# Editing a minibinder against a STAS/SEC14 domain protein

A phenylalanine sits near the start of a target helix, flanked by two histidines. It marks the binding site on a STAS/SEC14 domain-containing protein from Betaproteobacteria, here paired with a 70-residue, three-helix minibinder. All structures and binding effects below are computed, not measured.

Target sequence: MQLQPHGSFEILWRPPVLVVRYEGAWNEQAAMALHAQARLIWQEPIDGAWAMLTDATQWEGATPEAFDRWWDFFADAVRHGMVAVTDVLPSHFHEVLVKDLAVRAGQLARHKTSPDLAEAWEWLGAQGFTPDPEAEPQRRLTLPARPALDQS

Starting binder: SVAGRSLGSDLRAARTRAQLEQIFAESLDAWEADARSGDPRLRRAGRRDVRLAKRYERRTLAHHDAFQRQ

The predicted pose of the binder on its target:
């Protein structure tokens, strides 16, 4: 049975970093929507290696199926040039919940679970990934979608 | 879980409600340790972890029950 997406996200493309912000409790449909929207970022080839910042500070968890669909998204990002990723999780419970995925991610990309967003950005900078601080995001994609902002 | 296992992988492999309940029961000690800390900051964080884990358990069991009815 297909359900509506539960949970929400915001994707900000700030080259060379893709920032993905997660909120709420996720189902499979939300993870599929994330992947569909993220593919718009790399449907045009990205020049060079890039990194991802996973801001899960407002994330409440996911169904088992949602984790599988999230992995599809993650693996696709790696195929399209992502080489480093850090995540910020809202609690130790959530770190335990995703430990297996963190281990898997570390087999494909440089990975760190950061204690907060400031340290997440510091780590990405140490990996060689720092957006131009004066530039606006090149893309902004959301669920639920915002009119007109995601089409420019 | 013992070696190379995690809460997430165990939950994804479970096929029955009873297996899910057992996985959550076995995970309780990790969550409760912080909740019993002598440090007030760790105690507050641990209490939050226990609450979030139990809320997630309720959602997981409800999802499992709904999936079985399909």
């Amino acid at each position: 049975m297909q359900l509506q997406p539960h949970g929400s996200f915001e994707i900000l493309w700030r080259p060379p970093v893709l920032v993905v912000r997660y909120e709420g409790a996720w189902n499979e449909q939300a993870a599929m929507a994330l992947h569909a929207q993220a593919r718009l970022i790399w449907q045009e080839p990205i020049d060079g290696a890039w990194a991802m910042l996973t801001d899960a500070t407002q994330w409440e968890g996911a169904t088992p199926e949602a984790f599988d669909r999230w992995w599809d998204f993650f693996a696709d990002a790696v195929r399209h040039g992502m080489v480093a990723v850090t995540d910020v999780l809202p609690s130790h419970f959530h770190e335990v919940l995703v430990k297996d995925l963190a281990v898997r991610a570390g087999q494909l990309a440089r990975h760190k679970t950061s204690p907060d967003l400031a340290e997440a950005w510091e780590w990405l900078g140490a990996q060689g990934f720092t957006p131009d601080p004066e530039a606006e995001p090149q893309r902004r994609l959301t669920l639920p979608a915002r009119p007109a902002l995601d089409q420019s | 879980s013992v070696a190379g296992r995690s809460l997430g992988s165990d939950l994804r492999a479970a096929r029955t409600r009873a297996q899910l309940e057992q996985i959550f029961a076995e995970s309780l000690d990790a969550w409760e340790a912080d909740a019993r800390s002598g440090d007030p900051r760790l105690r507050r964080a641990g209490r939050r972890d226990v609450r979030l884990a139990k809320r997630y358990e309720r959602r997981t069991l409800a999802h499992h029950d709904a999936f079985q009815r399909q």

That phenylalanine is the target's F93, initially surrounded by binder L7, W31, D49, A53 and Y56. Each variant is built from and compared with the best design so far, the incumbent.

## S9A, R48E and A53V

Problem: If we introduce S9A, R48E and A53V, should we expect improvement?

Solution: No, expect a large decline. Beforehand, binder S9 touches target D100, R48 hydrogen-bonds to target P90's backbone, and A53 meets target F93. The variant cannot be placed reliably, so contacts cannot identify a culprit. The starting design stays.

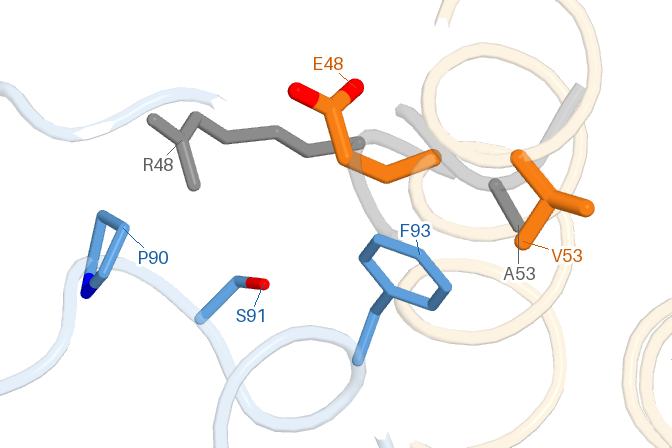
A53V and R48E near target P90, S91 and F93, with old side chains gray, new ones orange and target residues blue. These views use one predicted model apiece and draw its polar contacts as dashes; only those that persist from model to model count as bonds in the text.

## A45R

Problem: What does A45R do to binding?

Solution: It greatly enhances predicted binding. On helix 3, alanine has no lasting target contact, whereas arginine lies against target H92. Nearby, binder D49 gains a hydrogen bond to that histidine, and L52 meets target F93. Arginine's reach and polar tip may help seat this stretch of helix. A45R is carried forward.

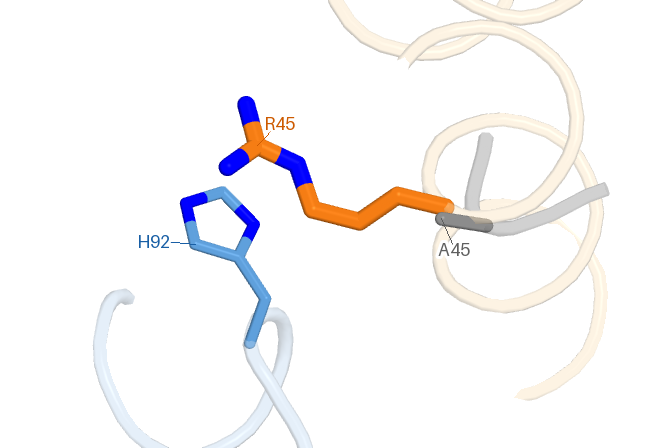
A45R beside target H92, with the old binder laid onto the new pose.

## G8Q

Problem: Is G8Q something I'd regret ordering?

Solution: Probably; predicted binding gets worse. Glycine on helix 1 only grazes target L97 and D100. Glutamine reaches target F67 and hydrogen-bonds to target L101's backbone, but binder R12 loses its contact with that phenylalanine and its salt bridge to target D100. The added side chain may displace its neighbour. Glycine stays.

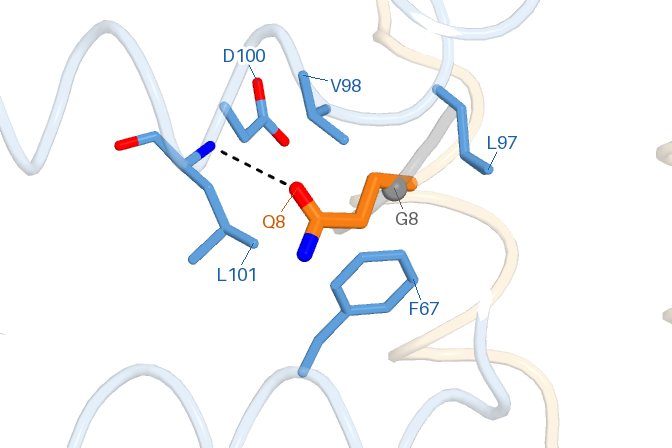
G8Q among target F67, L97, D100 and L101.

## S9A, R48E and F67L

Problem: How do S9A, R48E and F67L affect the bound state?

Solution: The modelled bound state is stabilised. Binder A9 still touches target D100, while E48 gives up arginine's contacts with target P90 and S91. Late in helix 3, leucine meets target E65, where the binder's F67 had no stable partner. Credit cannot be divided, and all three edits join the incumbent.

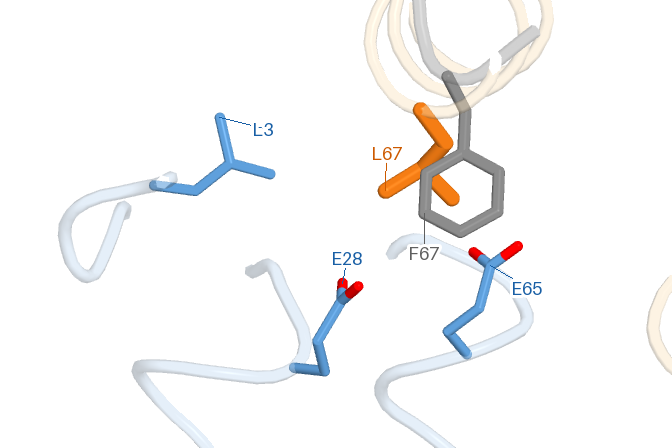
The binder's F67L near target L3, E28 and E65.

## S27F and D49N

Problem: Should we expect S27F and D49N to improve the binder?

Solution: Yes, improvement is expected. On helix 2, phenylalanine reaches target V96, which serine did not, plausibly burying more nonpolar surface. On helix 3, asparagine sheds aspartate's charge but keeps the hydrogen bonds to target H92 and the F93 backbone. Binder L7 also gains a backbone hydrogen bond with target V96. Either edit could be responsible, and both are kept.

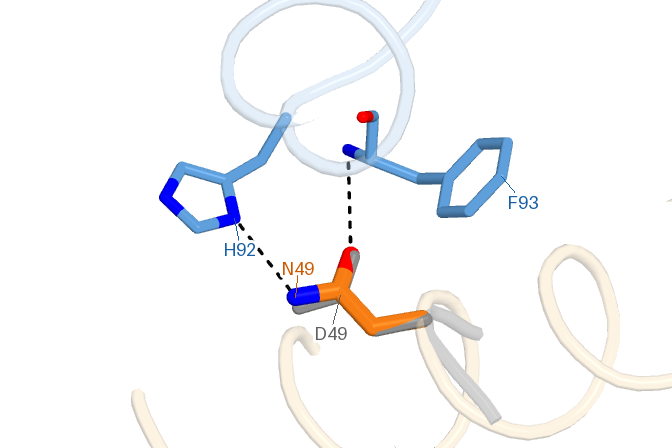
D49N beside target H92 and F93.

## A9L, L11F and R12M

Problem: What do A9L, L11F and R12M do to binding?

Solution: They impair predicted binding. On helix 1, L9 extends beyond target D100 to L101 and R104, and F11 spreads from target P64 to T63, F67 and L97. M12 trades a salt bridge with target D68 for nonpolar contacts. The pose shifts and binder L7 leaves target F93, suggesting that the new packing costs the original fit. The incumbent stays.

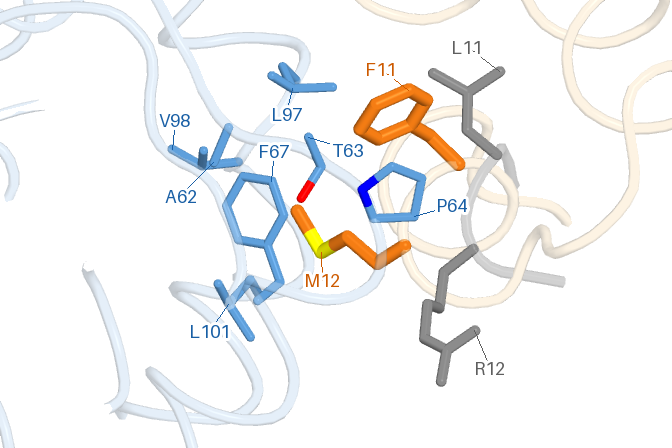
R12M and L11F near target P64, F67, L97 and L101.

## E48D and N49D

Problem: Would I regret ordering E48D and N49D?

Solution: Not really; predicted binding is about the same. Binder position 48 goes from brushing target S91 to having no regular partner. Aspartate at 49 keeps the hydrogen bonds to target H92 and F93, so these bonds may matter more than charge. Neither edit is adopted.

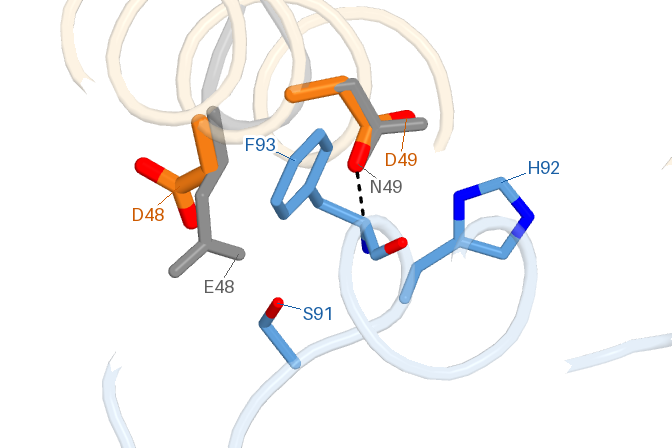
N49D and E48D beside target S91, H92 and F93.

## L11V and A53V

Problem: How would you characterise the impact of L11V and A53V on the bound state?

Solution: Its predicted stability is essentially unaltered. The shorter side chain at binder position 11 still reaches target P64, and the larger one at 53 still meets target F93. Valine evidently fits at 53 in this setting, which cautions against blaming it alone for the first variant's decline. The incumbent stays.

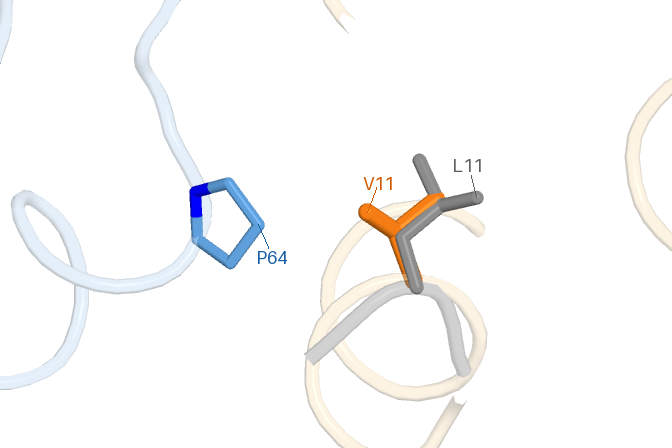
L11V beside target P64.

## L52E, A53L and Y56I

Problem: If we introduce L52E, A53L and Y56I, should binding improve?

Solution: No, expect a steep decline. All three helix 3 positions still touch target F93, but isoleucine loses tyrosine's hydrogen bond to the target A62 backbone and its packing against A62 and L97. Glutamate also puts a charge against a nonpolar ring, and binder F27 leaves target V96. Any of these could contribute. The edits are dropped.

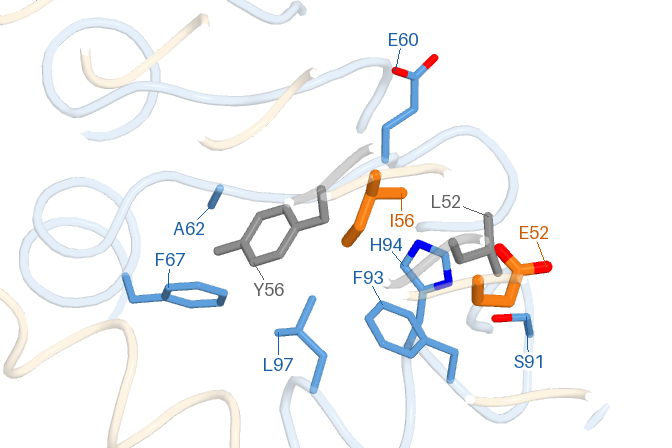
Y56I and L52E near target A62, F93 and L97.

## F27L and A53M

Problem: What happens to binding with F27L and A53M?

Solution: It is predicted to weaken. Leucine loses phenylalanine's contact with target V96, while methionine, like alanine, touches target F93. Binder S6 also lets go of target K99 and D100. Lost reach at 27 and crowding at 53 are both plausible causes. Neither edit is kept.

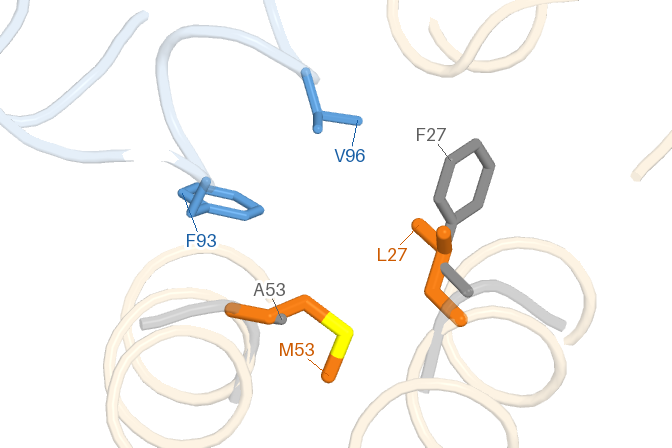
A53M and F27L beside target F93 and V96.

## A9N and R12V

Problem: Are A9N and R12V edits I'd regret ordering?

Solution: Not really; expect similar binding. Asparagine touches target D100 as alanine does. Valine gives up arginine's salt bridge with target D68 but stays against P64 and adds target F67, so nonpolar packing may offset the lost charge pair. The incumbent stays.

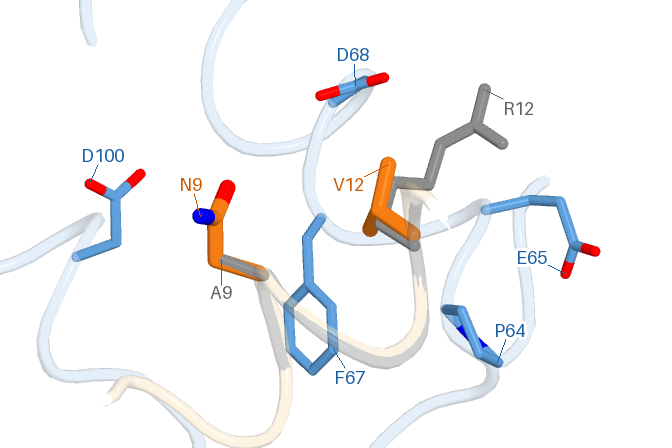
R12V and A9N near target P64, F67, D68 and D100.

## L67H

Problem: What is the impact of L67H on the bound state?

Solution: Its modelled stability hardly changes. Leucine by now only skims target L3 and E65, and histidine skims just L3. This binder position seems too peripheral for the swap to matter, and leucine is retained.

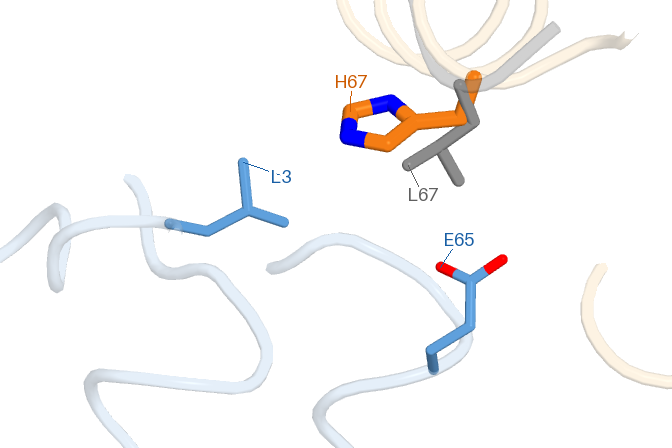
L67H near target L3 and E65.

## W31F, N49D and A53L

Problem: Should we expect a better binder from W31F, N49D and A53L?

Solution: No, expect no meaningful change. On helix 2, phenylalanine preserves tryptophan's contacts with target F93 and V96, suggesting a smaller aromatic ring can serve. Binder D49 maintains the hydrogen bonds to target H92 and F93, and L53 stays against the latter. None is carried forward.

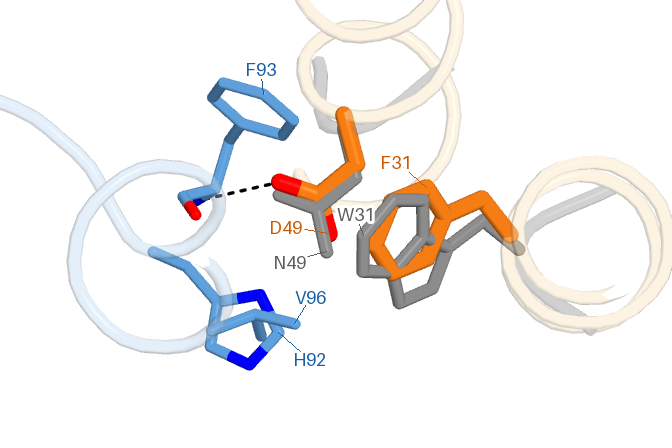
N49D and W31F beside target H92, F93 and V96.

## W31V and L52V

Problem: What do W31V and L52V do to binding?

Solution: They impair computed binding. Binder V52 still touches target F93, but V31 loses tryptophan's hold on target F93 and V96. Binder S6 also parts from target K99 and D100. Valine is probably too short at 31, though the paired edit prevents a firm verdict. The incumbent stays.

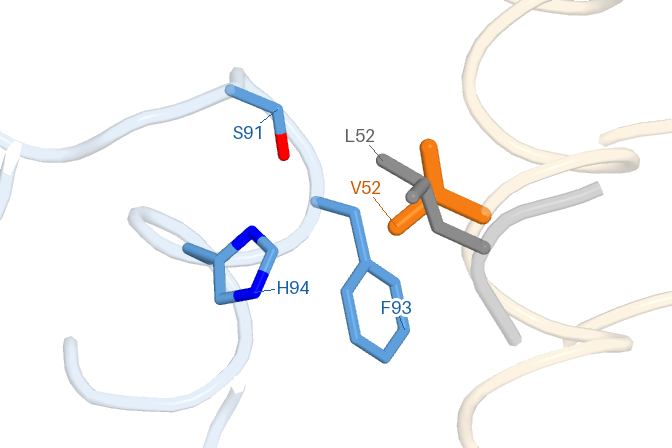
L52V near target S91, F93 and H94.

## S6I and R45L

Problem: Would I regret ordering S6I and R45L?

Solution: Probably; predicted binding gets much worse. In the loop before helix 1, isoleucine still touches target K99 and D100 but lacks serine's hydroxyl, and the hydrogen bonds to the target's L97 and D100 backbone disappear. Binder L7 and G8 lose their backbone bonds too. L45 still meets target H92, though without arginine's charge. The disrupted network is a plausible cause, but neither edit is isolated. Both are dropped.

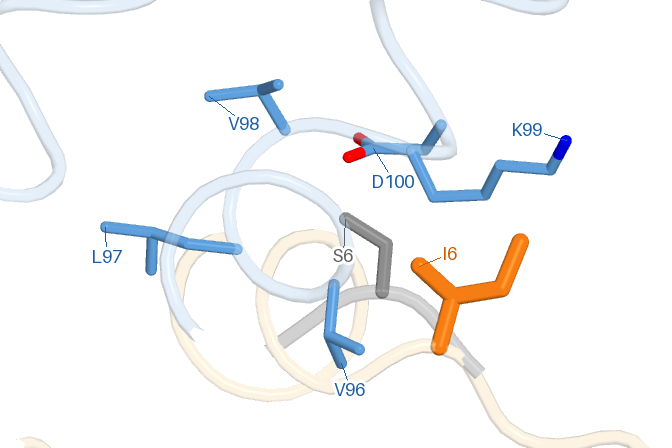
S6I beside target V96, L97, K99 and D100.

## R5N and A9I

Problem: How would you characterise the effect of R5N and A9I on the bound state?

Solution: It is predicted to be destabilised. Binder loop position 5 grazes target V96 and K99 either way, and isoleucine touches target D100 as alanine does. The contacts do not explain the decline. The incumbent stays.

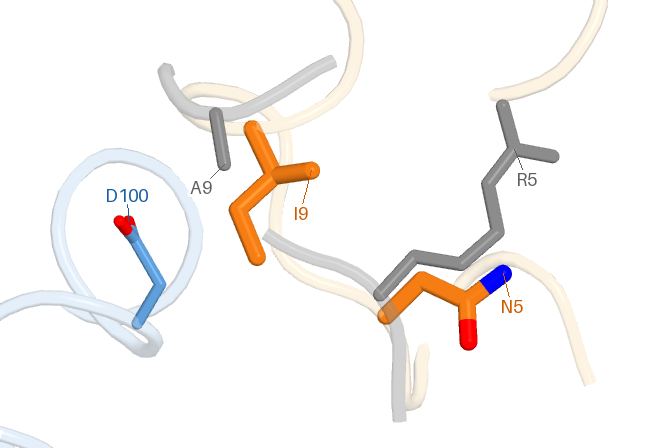
A9I and R5N with target D100.

## The design with S9A, S27F, A45R, R48E, D49N and F67L

The best design overall carries these six edits. Its interface is modelled with confidence, and it is predicted to bind far better than the start.

Final binder: SVAGRSLGADLRAARTRAQLEQIFAEFLDAWEADARSGDPRLRRRGRENVRLAKRYERRTLAHHDALQRQ

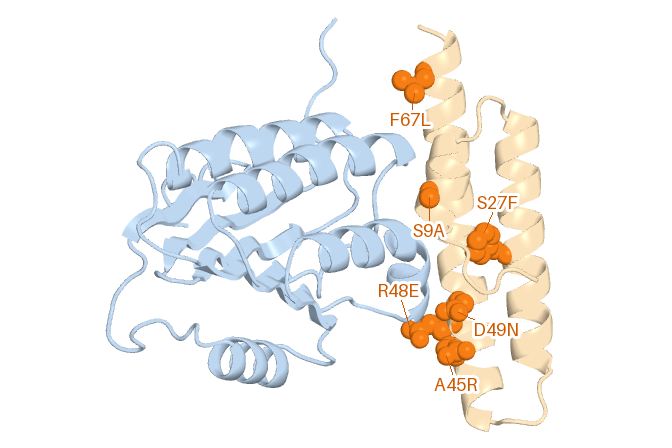
The whole final complex, with the target pale blue, the binder pale orange and side chains that differ from the start as orange spheres.

## What this target wants from a binder

The predictions favor a nonpolar cradle around target F93, V96 and L97, built from binder L7, F27, W31, L52, A53 and Y56. Aromatic rings appear to suit 27 and 31, while tyrosine at 56 combines packing with a hydrogen bond to target A62. Alanine suffices at 53, with valine or leucine tolerated in some combinations.

Around that core, they favor arginine at 45 against target H92, the only gain traced to a single edit, and asparagine or aspartate at 49 for hydrogen bonding. Serine at 6 and glycine at 8 appear to let the binder bond closely with the target's backbone. Binder positions 12, 48 and 67 accept some variation.

The predictions argue against glutamine at 8 and, less certainly because the edits come in groups, against removing the hydroxyl at 6 or the rings at 27, 31 and 56, placing a charge at 52, or loading helix 1 with bulky nonpolar residues. Extra contacts seem to help only when they preserve the fit around them.